# Mutating a nanobody against TusB

The target was the sulfurtransferase complex subunit TusB from Halobacteria.

Target sequence: MLYLIDEPMADIGLRTAAGDPEAVVVLLQDGVYLTPEIDADLYAVEKDVAVRGVDLPTEIESVSYDAVVELIVENEVKNFA

Starting nanobody, numbered sequentially rather than by an antibody scheme: QVQLQESGGGLVQAGGSLRLSCAASGSDSDFLFAGWYRQAPGKQRELVAVIFHDKTKYADSVKGRFTISRDNAKNTVYLQMDSLRPEDTAVYYCNAILEYSYSPQYWGQGTQVTVSS

Predicted starting complex, target first:
Amino acid sequence: MLYLIDEPMADIGLRTAAGDPEAVVVLLQDGVYLTPEIDADLYAVEKDVAVRGVDLPTEIESVSYDAVVELIVENEVKNFA
Amino acid sequence: QVQLQESGGGLVQAGGSLRLSCAASGSDSDFLFAGWYRQAPGKQRELVAVIFHDKTKYADSVKGRFTISRDNAKNTVYLQMDSLRPEDTAVYYCNAILEYSYSPQYWGQGTQVTVSS
């Protein structure tokens, strides 16, 4: 399942994703400041990362808005953003 | 409860234009993601156009003819359909994700578009 996560709802969003063995997480906006410690495929929106000057950990892959759109159309989505 | 209501479908001659509208009710939240899908009889539902932030994606078959847009003040997403062809005949469905909601994607009931030659 795809989890869209921004900072305001991140606590509940990441706990929900941690219960899903097939979780794909996309961090948006201020959510890109987070360093989640869950077993999931972790992505952060490249535009949001660049604007904020964030250094992503190796475990978090940068993705374009185009890639996020592809993820949304291909998956079931839970929104926390 | 959130509902999506499509409008603007109908019968039009090839080469004509239609504008579809999808209004969200039951929430004050803006659209995070919105899109249009279509399904012709006996075919699988296919993506037509989607919008996420300032980014749009179109099916190759509609590029240059269809334009998706949104007006968050009216909680409405539009599909401007120009240079219509008989193969555009389908039921068009609105799909959306609203900001700050645990909700899954919402789907409208669909609106029929019929393009005659």

Every structure and outcome here is a computed prediction, and none was measured in a lab.

## The binding loops and the target's C-terminal region

The first mutant changed the nanobody's phenylalanine 33 to histidine, in CDR1. Taken on its own, this was predicted to disfavor binding. Phe33 had rested against the target's Ile72, while the mutant could not be placed with confidence. A more polar ring probably suited that greasy neighbor less well, and the starting design remained the current lead.

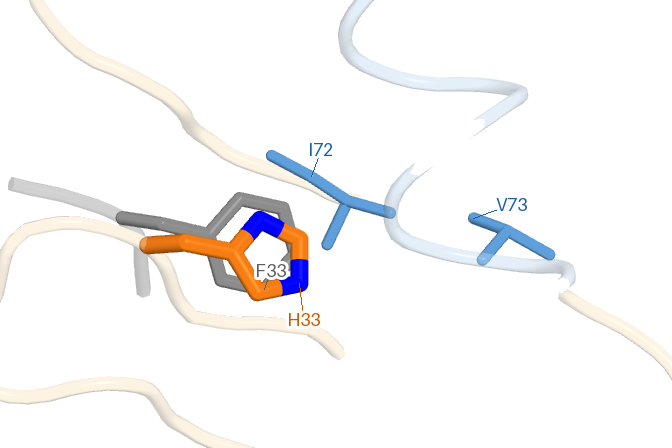
Phenylalanine 33 to histidine near target Ile72 and Val73, with the old side chain in gray, the new one in orange and target residues in blue. The close-ups each come from a single predicted structure, whose polar contacts are dashed; the description keeps to bonds found in a majority of the models.

Next came tyrosine 100 to isoleucine, in CDR3. Honestly, the prediction looked like a step backward. Tyr100 had lain against the target's last residue, Ala81, and their backbones had shared a hydrogen bond. Ile100 made a backbone hydrogen bond to target Asn79 instead, suggesting that its branched side chain had shifted the loop.

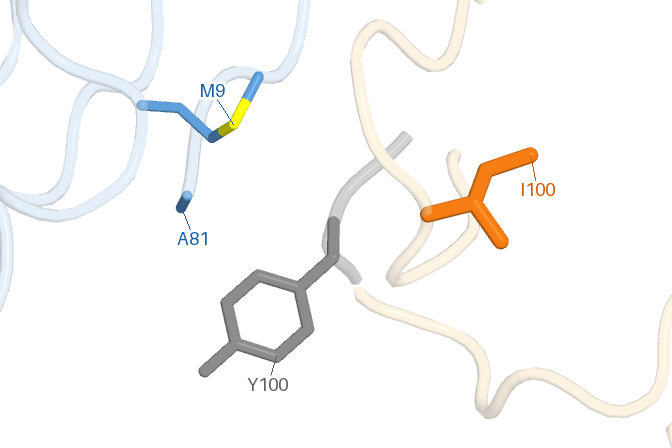
Tyrosine 100 to isoleucine, with target Met9 and Ala81.

Changing phenylalanine 52 to tryptophan, in CDR2, made no real difference to predicted complex formation. Both rings sat against Tyr65, Val68, Val69 and Ile72 on a target helix. The surface apparently had room for a larger ring but offered it no new partner, and Phe52 stayed.

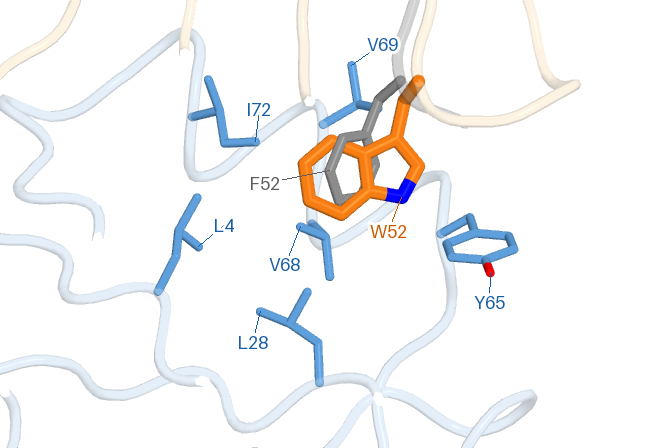
Phenylalanine 52 to tryptophan among target residues including Tyr65, Val68, Val69 and Ile72.

For leucine 98 to asparagine, in CDR3, the predicted binding outlook was negative. Either residue made a backbone hydrogen bond to the target's Asn79, so the contacts did not explain the drop. The current lead kept its leucine.

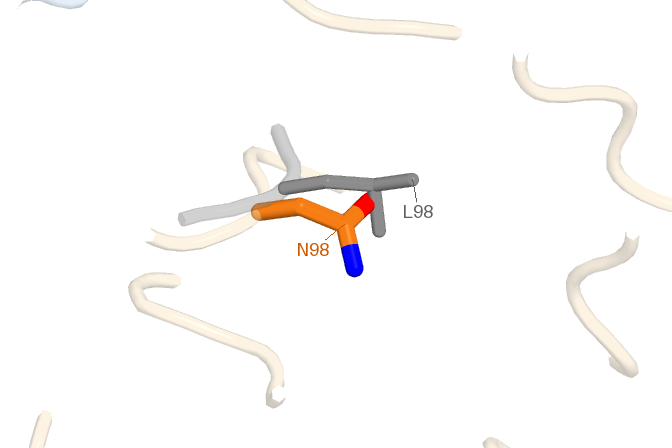
Leucine 98 to asparagine, with no target residue near enough to draw.

Isoleucine 97 to lysine, also in CDR3, was modelled next. The verdict was a large predicted loss. Ile97 had nestled against Val77 and Asn79 on a target strand, and with lysine no reliable binding arrangement emerged. The likely cause was the cost of burying a charge where a hydrocarbon side chain had fitted.

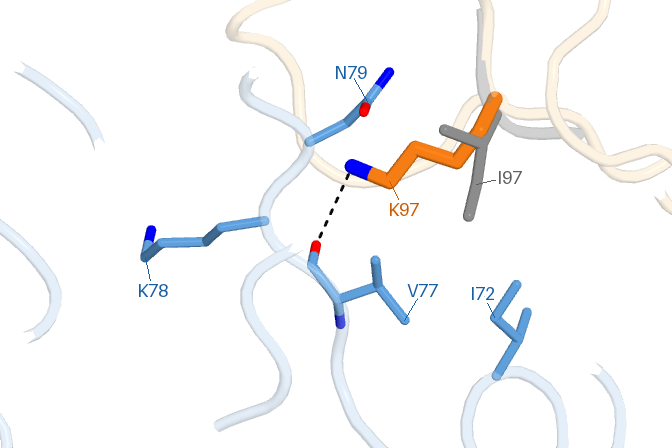
Isoleucine 97 to lysine, with target Ile72, Val77, Lys78 and Asn79.

## CDR2 and the length of CDR3

One mutant combined histidine 53 to arginine in CDR2 with glutamate 99 to tryptophan in CDR3. Taken together, they were predicted to favor binding strongly. Arg53 kept histidine's contact with target Tyr65 and added a salt bridge to target Asp48. Glu99 had only grazed the target's Asn79 and Ala81, whereas Trp99 spread over its Leu28, Gln29 and Ala81.

A new charge pair and a broad ring could both have helped, and this mutant alone could not separate them. It became the current lead.

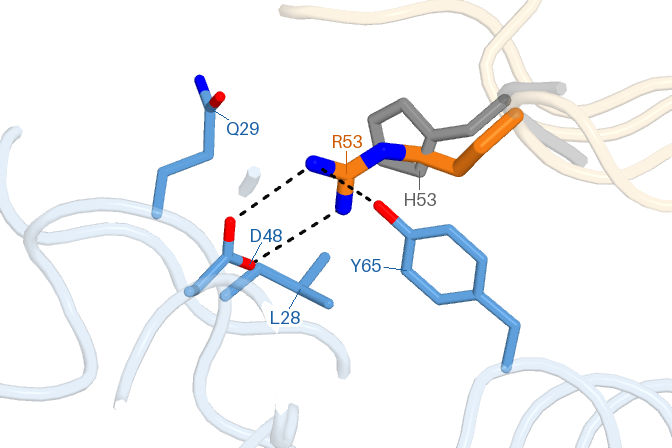
Histidine 53 to arginine, with target Leu28, Gln29, Asp48 and Tyr65.

On that background, tyrosine 100 to aspartate honestly looked like a wash in the prediction. Asp100 preserved the backbone hydrogen bond with target Ala81, although the nanobody's Tyr102 lost touch with target Met9. Set beside the isoleucine result, this suggested that the backbone bond mattered more than the ring. The mutation was not kept.

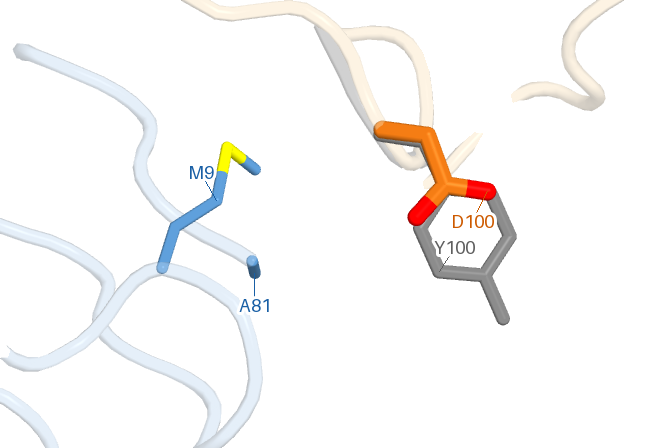
Tyrosine 100 to aspartate, with target Met9 and Ala81.

For proline 104 to glycine, in CDR3, the predicted consequence for complex formation was a gain. Neither residue did more than brush the target's Val77, but the nanobody's Tyr102 picked up a contact with target Ala81. Trading rigid proline for flexible glycine may have let the loop settle more comfortably. Gly104 joined the current lead.

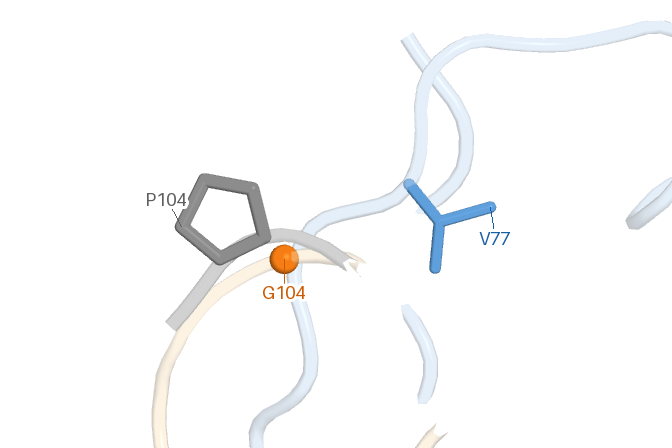
Proline 104 to glycine beside target Val77.

With isoleucine 97 to arginine, the computed binding outlook was strongly negative. Isoleucine's fit against target Val77 and Asn79 gave way to a complex that could not be modelled confidently. Arginine echoed lysine, supporting the idea that this site tolerates a long, positive side chain poorly.

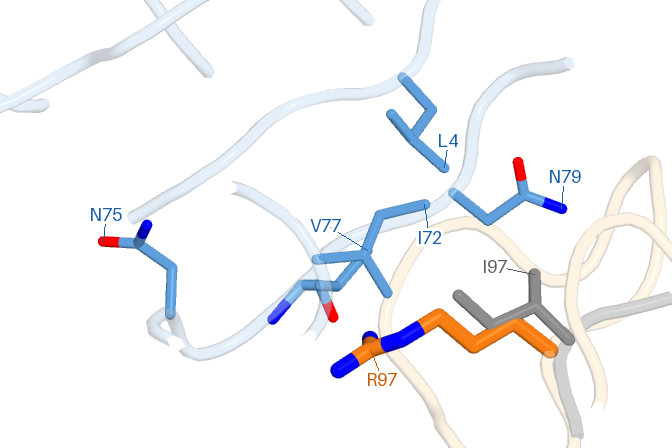
Isoleucine 97 to arginine, overlaid on the earlier design's pose, with target Leu4, Ile72, Asn75, Val77 and Asn79.

Aspartate 54 to threonine, in CDR2, was modelled alongside tyrosine 102 to tryptophan, in CDR3. The predicted verdict was neutral. Asp54 had formed a salt bridge with target Lys47 and leaned on target Tyr65, and threonine hardly reached either. Trp102 retained the target's Met9 and Phe80 but not Ala81, while the nanobody's Lys57 gained contact with target Val69. These changes may have been minor or may have cancelled out, and neither mutation was kept.

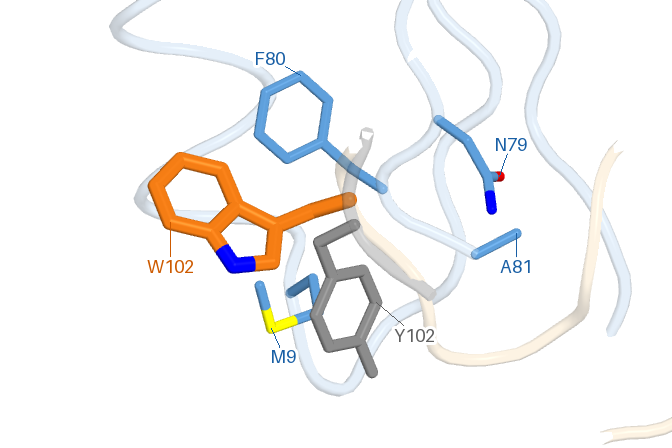
Tyrosine 102 to tryptophan, with target Met9, Asn79, Phe80 and Ala81.

Taken as a pair, tryptophan 99 to serine and tyrosine 100 to aspartate were predicted to disfavor binding. Small Ser99 gave up the packing against target Leu28, Gln29 and Ala81, and merely skimmed Asn79 and Ala81. Asp100 held the backbone bond to target Ala81, but neither it nor the nanobody's Tyr102 packed there any longer. A new hydrogen bond from nanobody Arg53 to target Tyr65 did not make up the difference. Since Asp100 alone had been neutral on an earlier lead, losing tryptophan was the likelier cause.

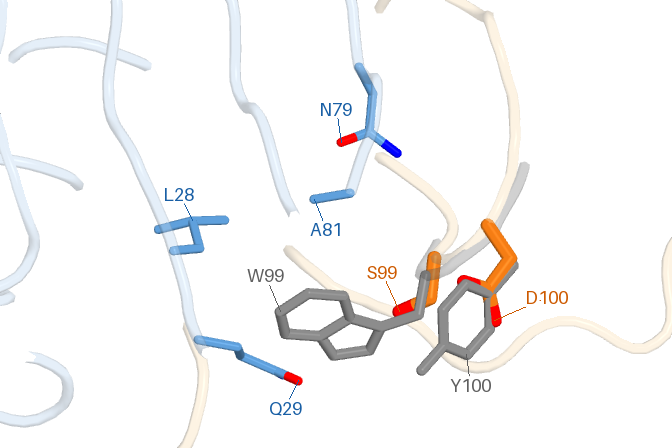
Tryptophan 99 to serine and tyrosine 100 to aspartate, with target Leu28, Gln29, Asn79 and Ala81.

## The hydrophobic surface around target Ile72

In CDR1, leucine 32 to threonine came together with phenylalanine 33 to tryptophan. Honestly, the prediction looked like a big step backward. Leu32 had touched the target's Leu4, but threonine found no lasting partner. Trp33 extended beyond target Ile72 to Val69 and Val73. Elsewhere, nanobody Arg53 gained a hydrogen bond to target Tyr65, and nanobody Tyr102 came away from target Ala81.

The lost leucine, crowding by the bigger ring, or both could have been responsible. Either way, wider contact at one position did not guarantee a better design.

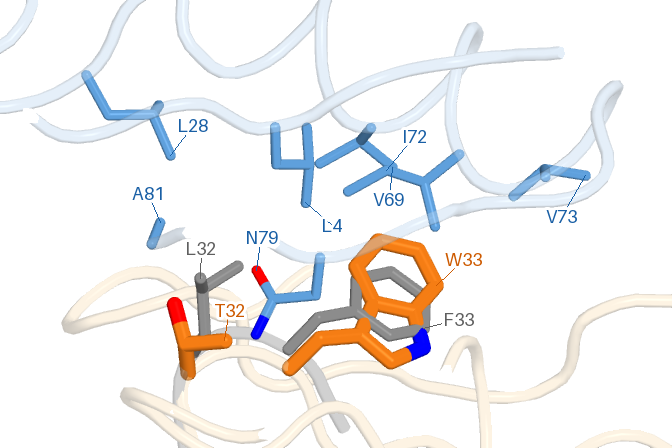
Leucine 32 to threonine and phenylalanine 33 to tryptophan, with target residues including Leu4, Val69, Ile72 and Val73.

Changing glutamine 105 to phenylalanine, in CDR3, brought a predicted gain in complex formation. Gln105 had met only the target's Val77, while Phe105 reached both Val77 and Ile72. A nonpolar ring plausibly matched those hydrophobic residues better than an amide did. Nanobody Arg53 also gained its hydrogen bond to target Tyr65. Although nanobody Ser101 lost a backbone hydrogen bond to target Asn79 and nanobody Tyr102 left target Ala81, this mutant became the current lead.

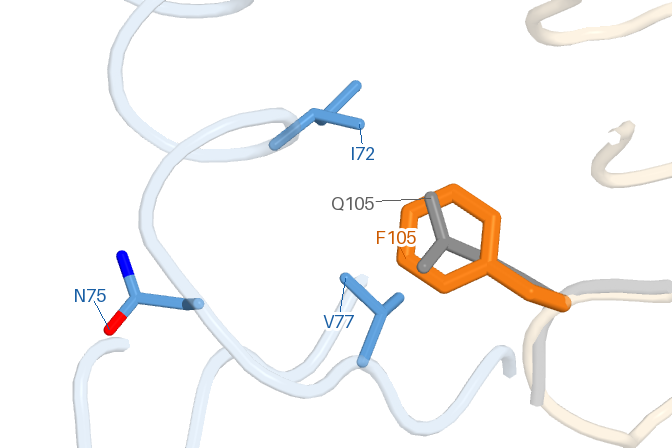
Glutamine 105 to phenylalanine, with target Ile72, Asn75 and Val77.

## The target's loops and the patch around its Tyr65

For tyrosine 102 to arginine, the expected binding outlook was neutral. Arginine lay against target Met9 and Phe80 as tyrosine had, perhaps using the hydrocarbon part of its side chain. Nanobody Ser101 regained its backbone bond to target Asn79, while the nanobody's Leu47 lost contact with target Val73 and its Arg53 lost the hydrogen bond to target Tyr65. Tyr102 stayed.

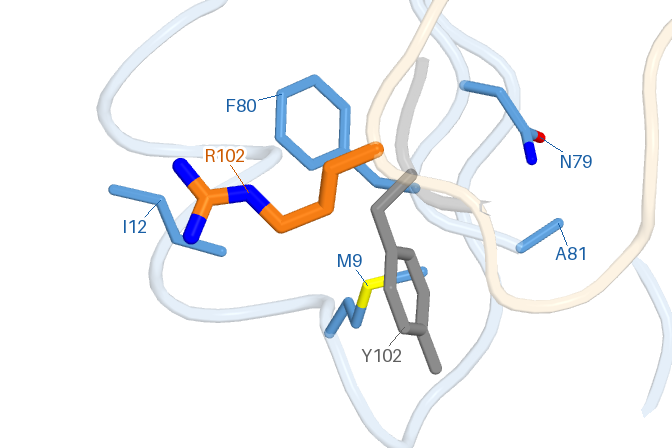
Tyrosine 102 to arginine, with target Met9, Ile12, Asn79, Phe80 and Ala81.

Aspartate 54 to glutamate was modelled next, and the predicted verdict was neutral. Both acids paired with the target's Lys47 and rested on its Tyr65. The extra length seemed to add nothing, and the current lead was unchanged.

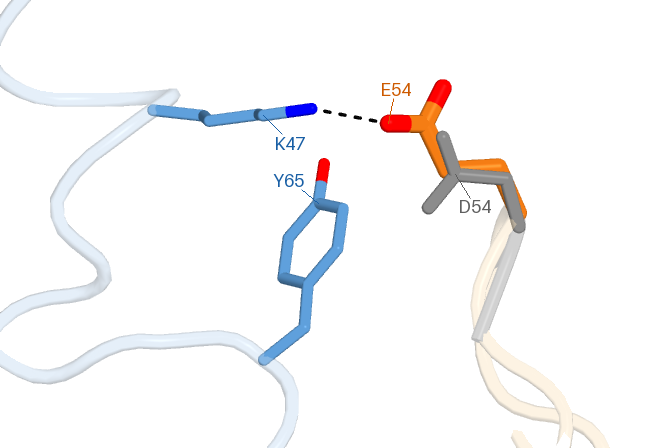
Aspartate 54 to glutamate, with target Lys47 and Tyr65.

Taken on its own, tryptophan 99 to glutamate was predicted to disfavor binding. Restoring the starting residue exchanged packing against target Gln29 and Ala81 for faint contact with Asn79 and Ala81. The nanobody's Leu32 and Leu47 also parted from target Leu4 and Val73, respectively. Because the nanobody still carried Arg53, this mutant isolated a contribution from Trp99, probably through the surface its ring covered.

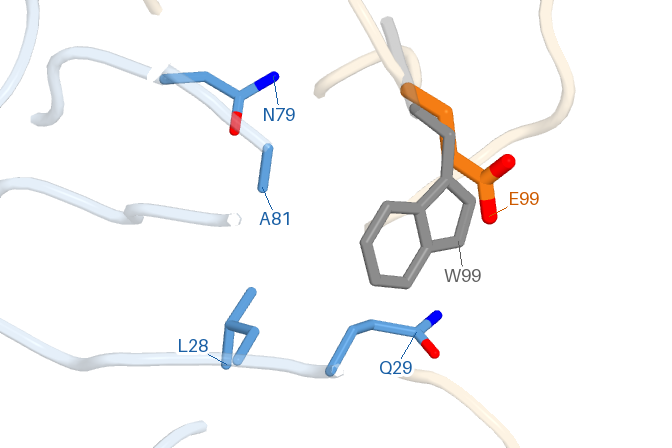
Tryptophan 99 to glutamate, with target Leu28, Gln29, Asn79 and Ala81.

Pairing phenylalanine 52 to tyrosine with tryptophan 99 to glutamate looked, frankly, like a predicted step backward. Tyr52 kept phenylalanine's contacts with target Tyr65, Val68, Val69 and Ile72. Glu99 again lacked tryptophan's packing, and nanobody Leu32 lost target Leu4. Glutamate alone had already produced a loss, so there was no clear case against the tyrosine.

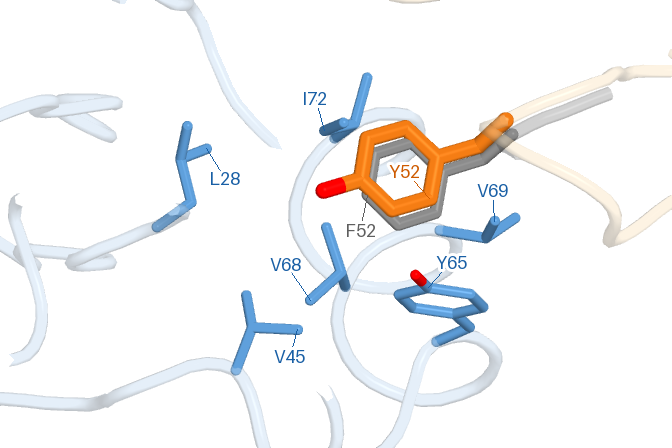
Phenylalanine 52 to tyrosine among target residues including Tyr65, Val68, Val69 and Ile72.

Changing aspartate 54 to alanine had little predicted consequence for complex formation. Alanine gave up the salt bridge to target Lys47 and scarcely reached target Tyr65. The nanobody's Leu32 and Leu47 also lost their contacts with target Leu4 and Val73, and its Arg53 lost the hydrogen bond to target Tyr65. The salt bridge therefore seemed dispensable, perhaps because water competes well for such charges. The current lead stood.

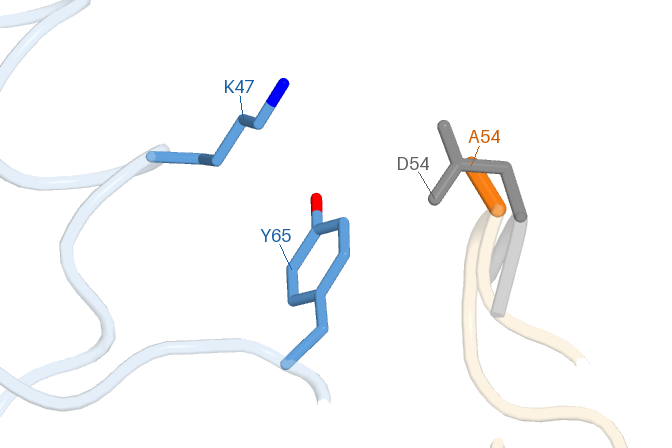
Aspartate 54 to alanine, with target Lys47 and Tyr65.

## The whole interface

The best design carried histidine 53 to arginine, glutamate 99 to tryptophan, proline 104 to glycine and glutamine 105 to phenylalanine. It was predicted to be far better than the start, with a confidently modelled interface.

Final sequence: QVQLQESGGGLVQAGGSLRLSCAASGSDSDFLFAGWYRQAPGKQRELVAVIFRDKTKYADSVKGRFTISRDNAKNTVYLQMDSLRPEDTAVYYCNAILWYSYSGFYWGQGTQVTVSS

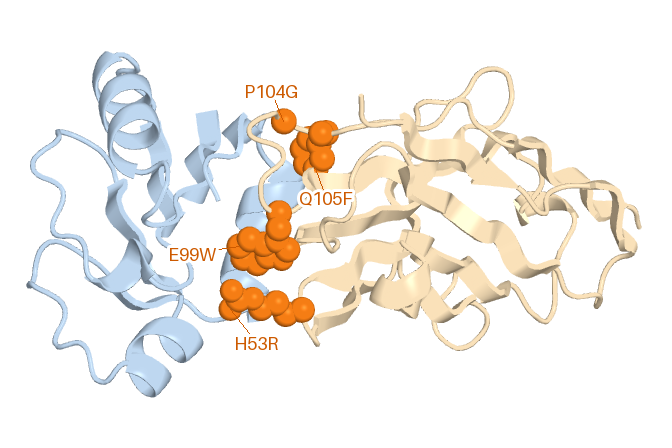
The final complex, with the target in pale blue, the nanobody in pale orange and the side chains that differ from the start as orange spheres.

The predictions favored a binder that covers TusB's hydrophobic helix face and nearby strand. On the nanobody, that meant nonpolar Ile97 against target Val77, phenylalanines at 33 and 105 against target Ile72, and phenylalanine or tryptophan at 52 along the helix. In CDR3, they also favored a large ring at 99 beside target Gln29 and Ala81, leucine at 98, glycine at 104, and a residue at 100 that preserves the backbone bond to target Ala81.

Charge pairs were less clearly important. The nanobody's Arg53, Lys55 and Lys57 met target Asp48, Asp66 and Glu70, but none was tested alone, and nanobody positions 54 and 102 tolerated quite different side chains. The predictions argued most strongly against a positive charge at nanobody position 97 and against combining Thr32 with Trp33. They also disfavored histidine at 33, asparagine at 98, a small or acidic residue at 99, and isoleucine at 100.